The target is the RelE/StbE replicon stabilization toxin from Actinomycetes.

Target sequence: MLYEIEWTAAALRELRKLDKQASRRIALAVTALGSDPRPFGCRALTGLPSGVMRIRVGDYRVVYQVEDTRVVVTVVRVAHRREVYRDL

Starting nanobody binder, numbered sequentially along the chain: QVQLVESGGGMVQPGGSLRLSCAASGFTFRFYAMSWVRRAPGKGPEWVSTIISSVDMTYYADSVKGRFTISRDNAKNTLYLQMNSLKPEDTALYYCARSNKLDDDGLSYDHWGQGTQVTVSS

The predicted pose of the binder on its target:
Amino acid sequence: MLYEIEWTAAALRELRKLDKQASRRIALAVTALGSDPRPFGCRALTGLPSGVMRIRVGDYRVVYQVEDTRVVVTVVRVAHRREVYRDL
Amino acid sequence: QVQLVESGGGMVQPGGSLRLSCAASGFTFRFYAMSWVRRAPGKGPEWVSTIISSVDMTYYADSVKGRFTISRDNAKNTLYLQMNSLKPEDTALYYCARSNKLDDDGLSYDHWGQGTQVTVSS
């Protein structure tokens, strides 16, 4: 089953500020979530709505929500690992 | 089965233009990031460009920036590479490639076409 990938405006702005190499790696990792929204190494984030997950891409973290009933993954945050939780 | 069939290669003079096409079949095209990769005589593969529809972003190797434009038509299951201002060093076999899985480098191809030859010479 293939999930649609959606991005919040904030997450897209964060992605577009990164250097192109990091941006490409992160965009490809997110695209892969369409076929596997819960890959090995993903983590559910506590204290957030159900279905909010995180993956690692190099020094960056990608926070996304999985909605199995809608078959959608929504990326909500892209940030460096030291900054990803400050604005949640 | 997954098939990728490139076309549009040929011989052109320096400064010329070519448009490559890649017809895709056997998978849901719009869900996949797509890339062009080229192989010059006696050299290993060189990444040229990637297009990722979910973010409307395109990426280019420094050697082709400003000269090449990647695009796709998801309704026609077709990937394109517009190549302008061609140089002799662009001479290569050009492959259409499908990205499928993140690896340690963040870029992995699981299917390739057979390639289309581009030759730039006087």

All structures and binding effects here are computed, not measured, and may be mistaken.

Problem: Could you advise me whether Lys101Pro, in the binder's CDR3, weakens or strengthens its predicted grip?

Solution: Neither, the predicted grip is essentially unchanged. Lys101 has no lasting partner, and proline only grazes target Ala32 and Ser35, while binder Leu107 loses its contact with target Leu28. The starting design remains the running best.

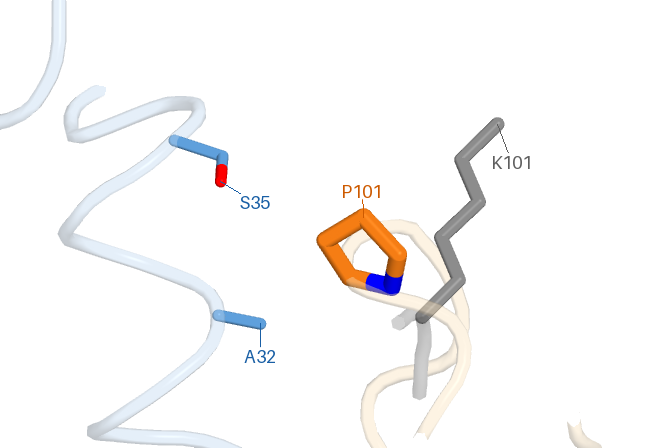
Lys101Pro near target Ala32 and Ser35, with the old side chain gray, the new one orange and target residues blue. Throughout, dashed lines are the polar contacts of just the one model drawn; the text counts only contacts that most of the models share.

Problem: Would ordering Leu107Ile, in CDR3, give me a better predicted binder than I have now?

Solution: No, an equivalent one is predicted. Isoleucine keeps leucine's contact with target Leu28 and adds target Arg24, and binder Leu102 now reaches target Arg25. The extra contacts bring no clear benefit, and the swap is dropped.

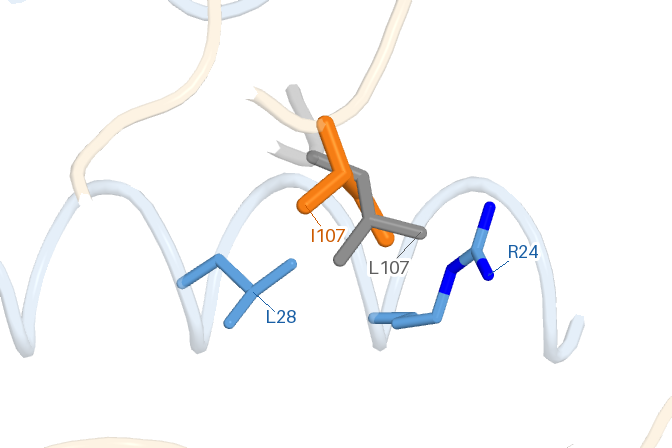
Leu107Ile with target Arg24 and Leu28.

Problem: Identify the impact of Asp105Trp, in CDR3, on computed binding strength.

Solution: Computed binding strength decreases sharply. Asp105 only brushes target Arg25, yet with tryptophan the binder cannot be placed reliably. Losing a negative charge near arginine may matter, as may the added bulk, but so light a contact does not settle the cause. Asp105 stays.

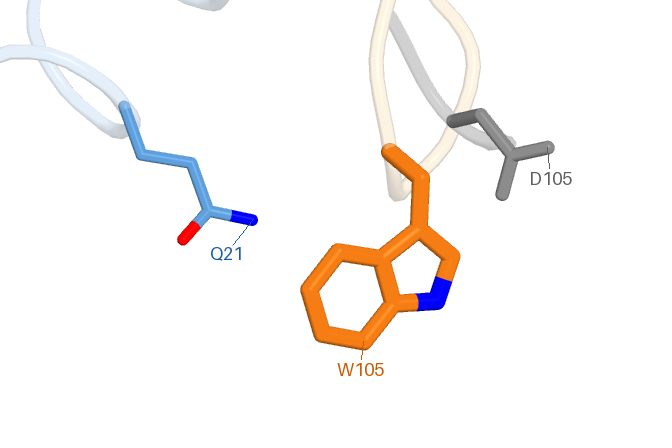
Asp105Trp laid onto the earlier design's pose, with target Gln21.

Problem: Does Tyr59Ala, in CDR2, weaken or strengthen the modelled grip?

Solution: It greatly weakens the modelled grip. Tyr59 lies against the target's helical Lys20, Ser23 and Arg24 and hydrogen-bonds to Ser23. Alanine has neither the ring nor the hydroxyl, which probably explains why no dependable binding position emerges. The running best is unchanged.

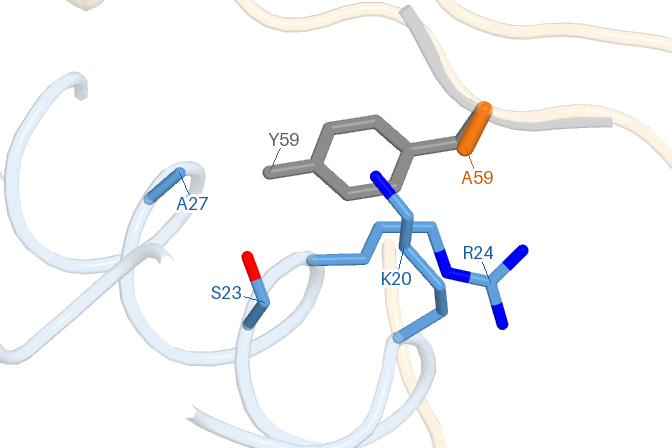
Tyr59Ala laid onto the earlier design's pose, with target Lys20, Ser23, Arg24 and Ala27.

Problem: Should I expect a better binder from ordering Ile52Leu, in CDR2?

Solution: No, a far worse one is expected. Ile52 rests on the hydrophobic Ala27 and Leu28 of a target helix, whereas the leucine variant has no convincing fit. Leucine is similarly greasy but branches farther from the backbone, so shape seems to matter here. Ile52 is retained.

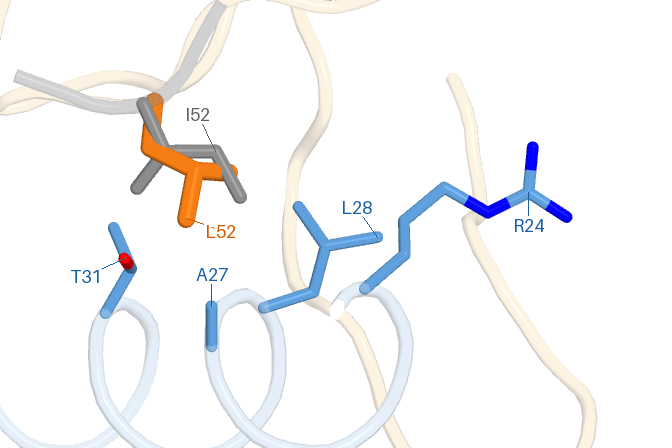
Ile52Leu overlaid on the earlier design's pose, with target Arg24, Ala27, Leu28 and Thr31.

Problem: Identify the impact of Tyr59Thr, in CDR2, on predicted binding strength.

Solution: Predicted binding strength falls steeply. Tyrosine's contacts with target Lys20, Ser23 and Arg24 give way to an uncertain placement. Threonine offers a hydroxyl but is probably too short to bring it to Ser23 or cover the surrounding surface. The swap is discarded.

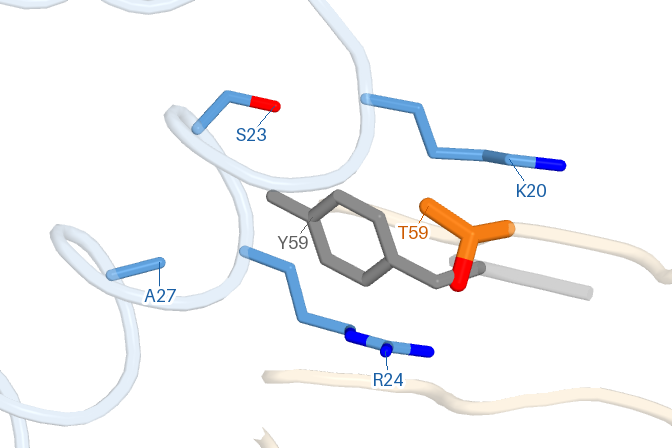
Tyr59Thr with target Lys20, Ser23, Arg24 and Ala27.

Problem: Could you tell me whether Ser54Asp, in CDR2, loosens or tightens the computed grip?

Solution: It loosens the computed grip severely. Ser54 sits against Ile5 on a target strand, and with aspartate no trustworthy complex forms in the model. Burying a charge beside a hydrophobic residue is a plausible cost. Ser54 stays.

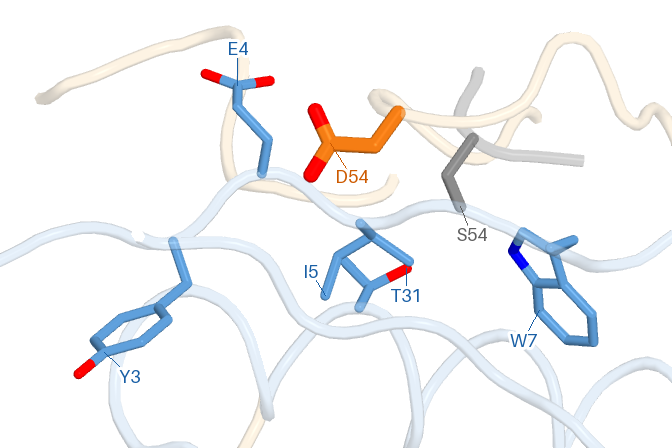
Ser54Asp with target Tyr3, Glu4, Ile5, Trp7 and Thr31.

Problem: Would ordering Thr28Pro, in CDR1, give me a better predicted binder?

Solution: Yes, a better binder is predicted. Threonine only skims Leu2 in a target loop, while proline settles against it. The nonpolar ring suits leucine and may also steady CDR1 by restricting its backbone. This step puts Thr28Pro into the running best.

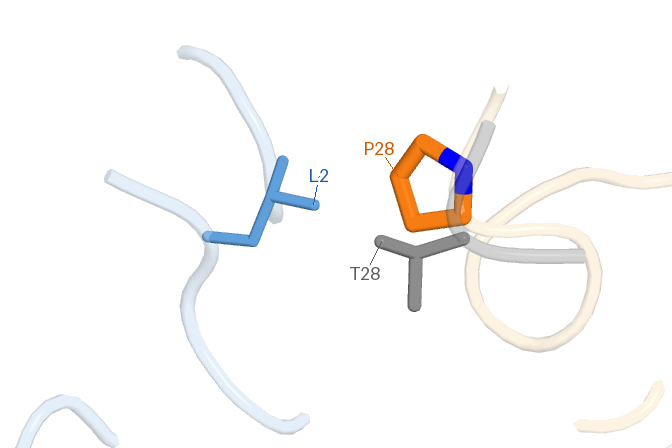
Thr28Pro with target Leu2.

Problem: Identify the impact of Tyr59Leu, in CDR2, on modelled binding strength.

Solution: Modelled binding strength decreases greatly. In the running best, Tyr59 presses on target Ser23 and Arg24 and hydrogen-bonds to Ser23; with leucine, the binder's position is unresolved. Taken with alanine and threonine, this suggests the site needs tyrosine's long aromatic shape, its hydroxyl at that reach, or both. Tyr59 is kept.

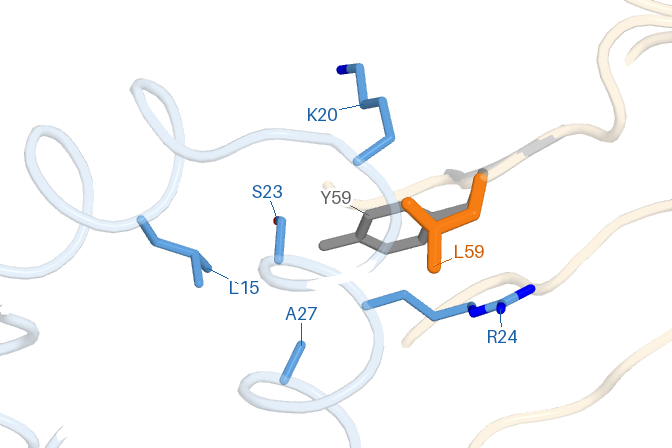
Tyr59Leu laid onto the earlier design's pose, with target Leu15, Lys20, Ser23, Arg24 and Ala27.

Problem: Does Phe31Ile, in CDR1, weaken or strengthen the predicted grip?

Solution: It weakens the predicted grip by a wide margin. Phe31 covers target Leu2 and Glu4, and the isoleucine variant finds no reliable docking position. A smaller, branched side chain probably cannot span the surface that the flat ring does. The running best keeps Phe31.

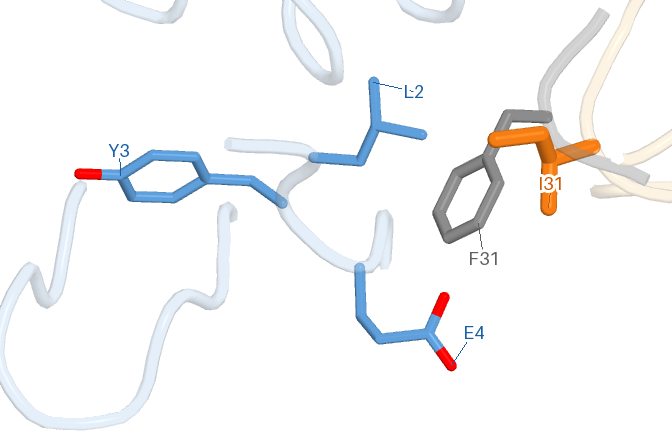
Phe31Ile with target Leu2, Tyr3 and Glu4.

Problem: Should I expect a better binder from ordering Asp104Ile, in CDR3?

Solution: Yes, a better one is expected. Asp104 has a backbone hydrogen bond with target Arg25, whereas isoleucine lies against target Ala29 and Pro39. Binder Lys101 also gains contact with target Ser35, while binder Val55 loses its backbone hydrogen bond with target Arg16. Covering a nonpolar patch appears to outweigh the lost bonds, and Asp104Ile joins Thr28Pro in the running best.

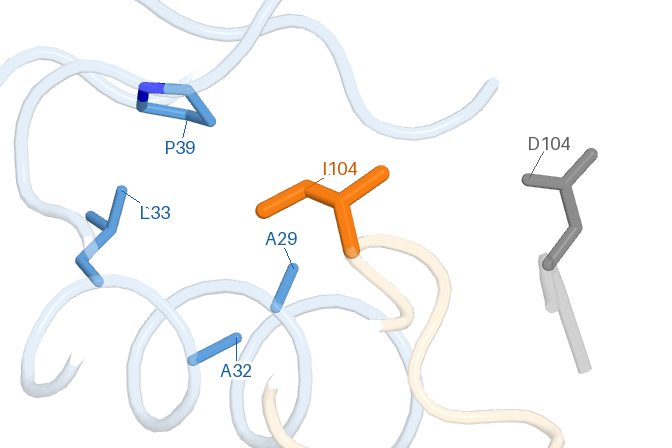
Asp104Ile with target Ala29, Ala32, Leu33 and Pro39, the old binder laid onto the new pose.

Problem: Identify the impact of Thr58Trp, in CDR2, on computed binding strength.

Solution: Computed binding strength drops sharply. Thr58 makes only glancing contact with target Lys20, and tryptophan finds no consistent partner. These contacts do not explain so large a loss, though the bulky ring might disturb its binder neighbours Met57 and Tyr59. The swap is left out.

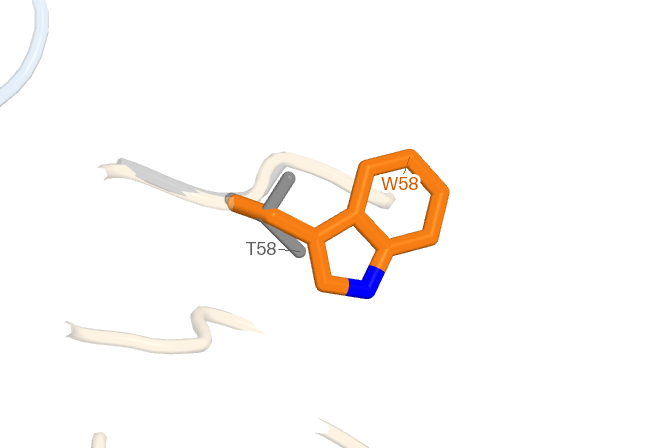
Thr58Trp, with no target residue close enough to be drawn.

Problem: Could you advise me whether Ser54Met, in CDR2, weakens or strengthens the modelled grip?

Solution: It weakens the modelled grip. In the running best, Ser54 touches target Ile5 and hydrogen-bonds to target Thr31. Methionine keeps the Ile5 contact but not the bond, and binder Met57 loses touch with target Arg16. Together with the aspartate result, this points to a preference for a small, neutral, polar residue. Ser54 stays.

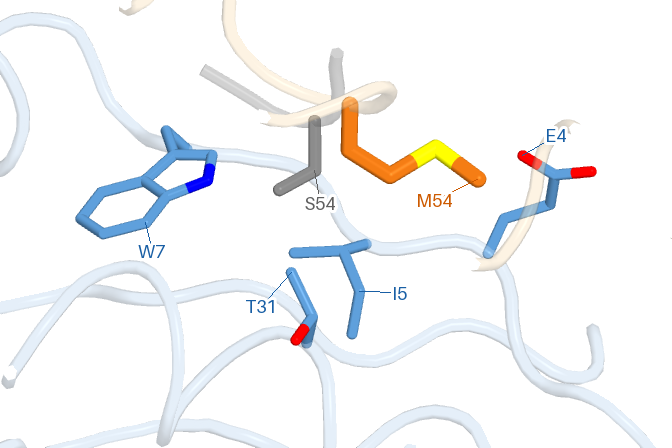
Ser54Met with target Glu4, Ile5, Trp7 and Thr31.

Problem: Would ordering Lys101Pro, in CDR3, give me a better predicted binder than I have now?

Solution: Yes, a better binder is predicted. Lys101 at this step hydrogen-bonds to the backbone of target Thr31 and leans on target Ser35, while proline just brushes target Ala32 and Ser35, so contacts do not explain the gain. Proline may hold CDR3 in a shape that suits binder Ile104, which was absent when the same swap made little difference. Lys101Pro enters the running best.

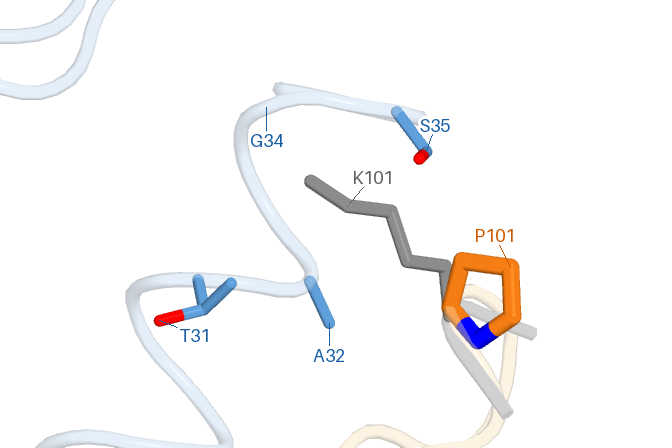
Lys101Pro with target Thr31, Ala32, Gly34 and Ser35.

Problem: Identify the impact of Leu107Ile, in CDR3, on the predicted binding strength of the running best.

Solution: Predicted binding strength is essentially unaffected. Leucine and isoleucine both merely graze target Arg24 here. The position seems peripheral enough to accept either shape, in keeping with the earlier step. Leu107 is retained.

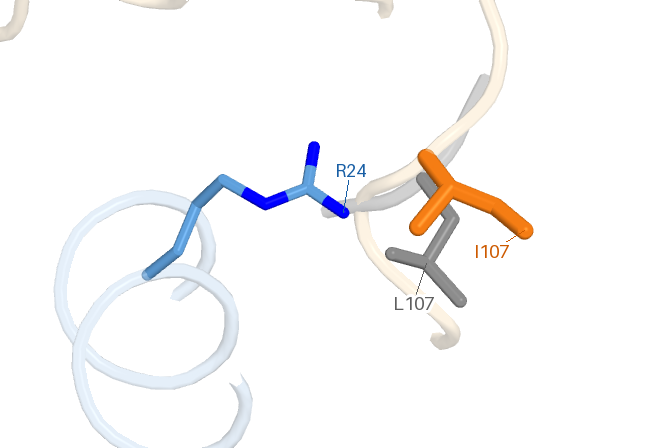
Leu107Ile with target Arg24.

Problem: Does Ile52Ser, in CDR2, weaken or strengthen the computed grip?

Solution: It greatly weakens the computed grip. Ile52 fits against target Ala27 and Leu28, and with serine the binder has no well-defined placement. A small polar residue probably leaves that hydrophobic surface uncovered. Since leucine also fares badly, both shape and nonpolar character appear to count. The swap is rejected.

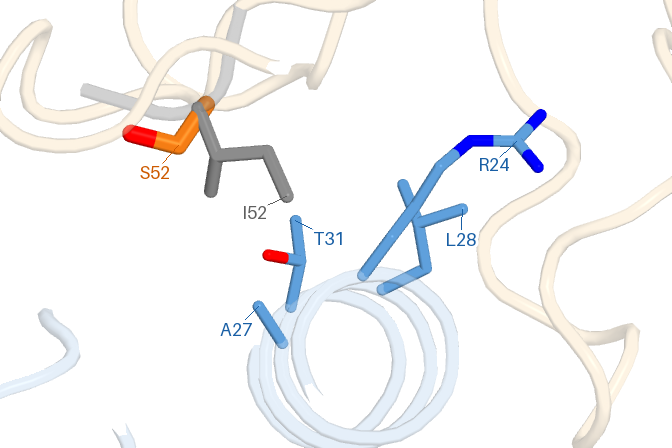
Ile52Ser laid onto the earlier design's pose, with target Arg24, Ala27, Leu28 and Thr31.

The best design overall carries Thr28Pro+Lys101Pro+Asp104Ile. It is predicted to be a far better binder than the start, with moderate confidence in the modelled interface.

Final sequence: QVQLVESGGGMVQPGGSLRLSCAASGFPFRFYAMSWVRRAPGKGPEWVSTIISSVDMTYYADSVKGRFTISRDNAKNTLYLQMNSLKPEDTALYYCARSNPLDIDGLSYDHWGQGTQVTVSS

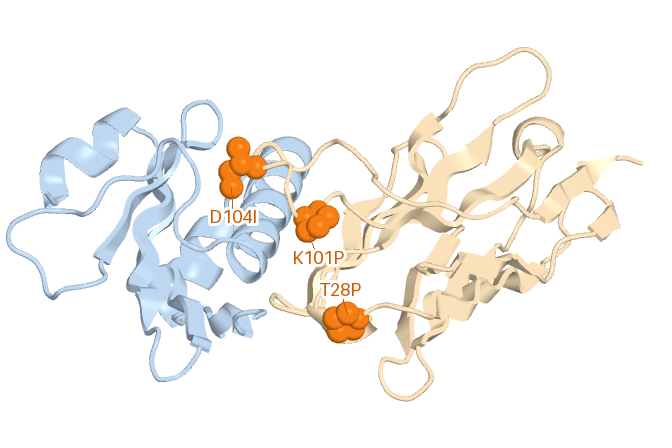
The whole final complex, with the target pale blue, the binder pale orange and the side chains that differ from the start as orange spheres.

Against this target, the predictions favor a largely nonpolar interface with a few well-placed polar links. In the binder's CDR2, they favor isoleucine at 52 against target Ala27 and Leu28, a small neutral serine at 54 beside target Ile5, and tyrosine at 59 across target Lys20, Ser23 and Arg24, hydrogen-bonded to Ser23. In CDR1, they favor proline at 28 against target Leu2 and an aromatic ring at 31 over target Leu2 and Glu4. In CDR3, they favor hydrophobic isoleucine at 104, which in the final design meets target Ala29, Pro39 and Ile55, and aspartate at 105, which there forms a salt bridge with target Arg25. Proline at 101 is favored once the other two swaps are present, while 107 accepts leucine or isoleucine.

Other binder residues contribute modelled contacts but are untested: Arg30 forms a salt bridge with target Glu4, framework Trp47 lies on target Arg24, Val55 nestles against target Trp7, Leu12 and Leu15, and Met57 meets target Leu15 and Arg16.

The predictions argue against trading the binder's aromatic rings at 31 and 59 for smaller side chains, reshaping or shrinking Ile52, putting a negative charge or a long side chain at 54, and introducing tryptophan at 58 or 105.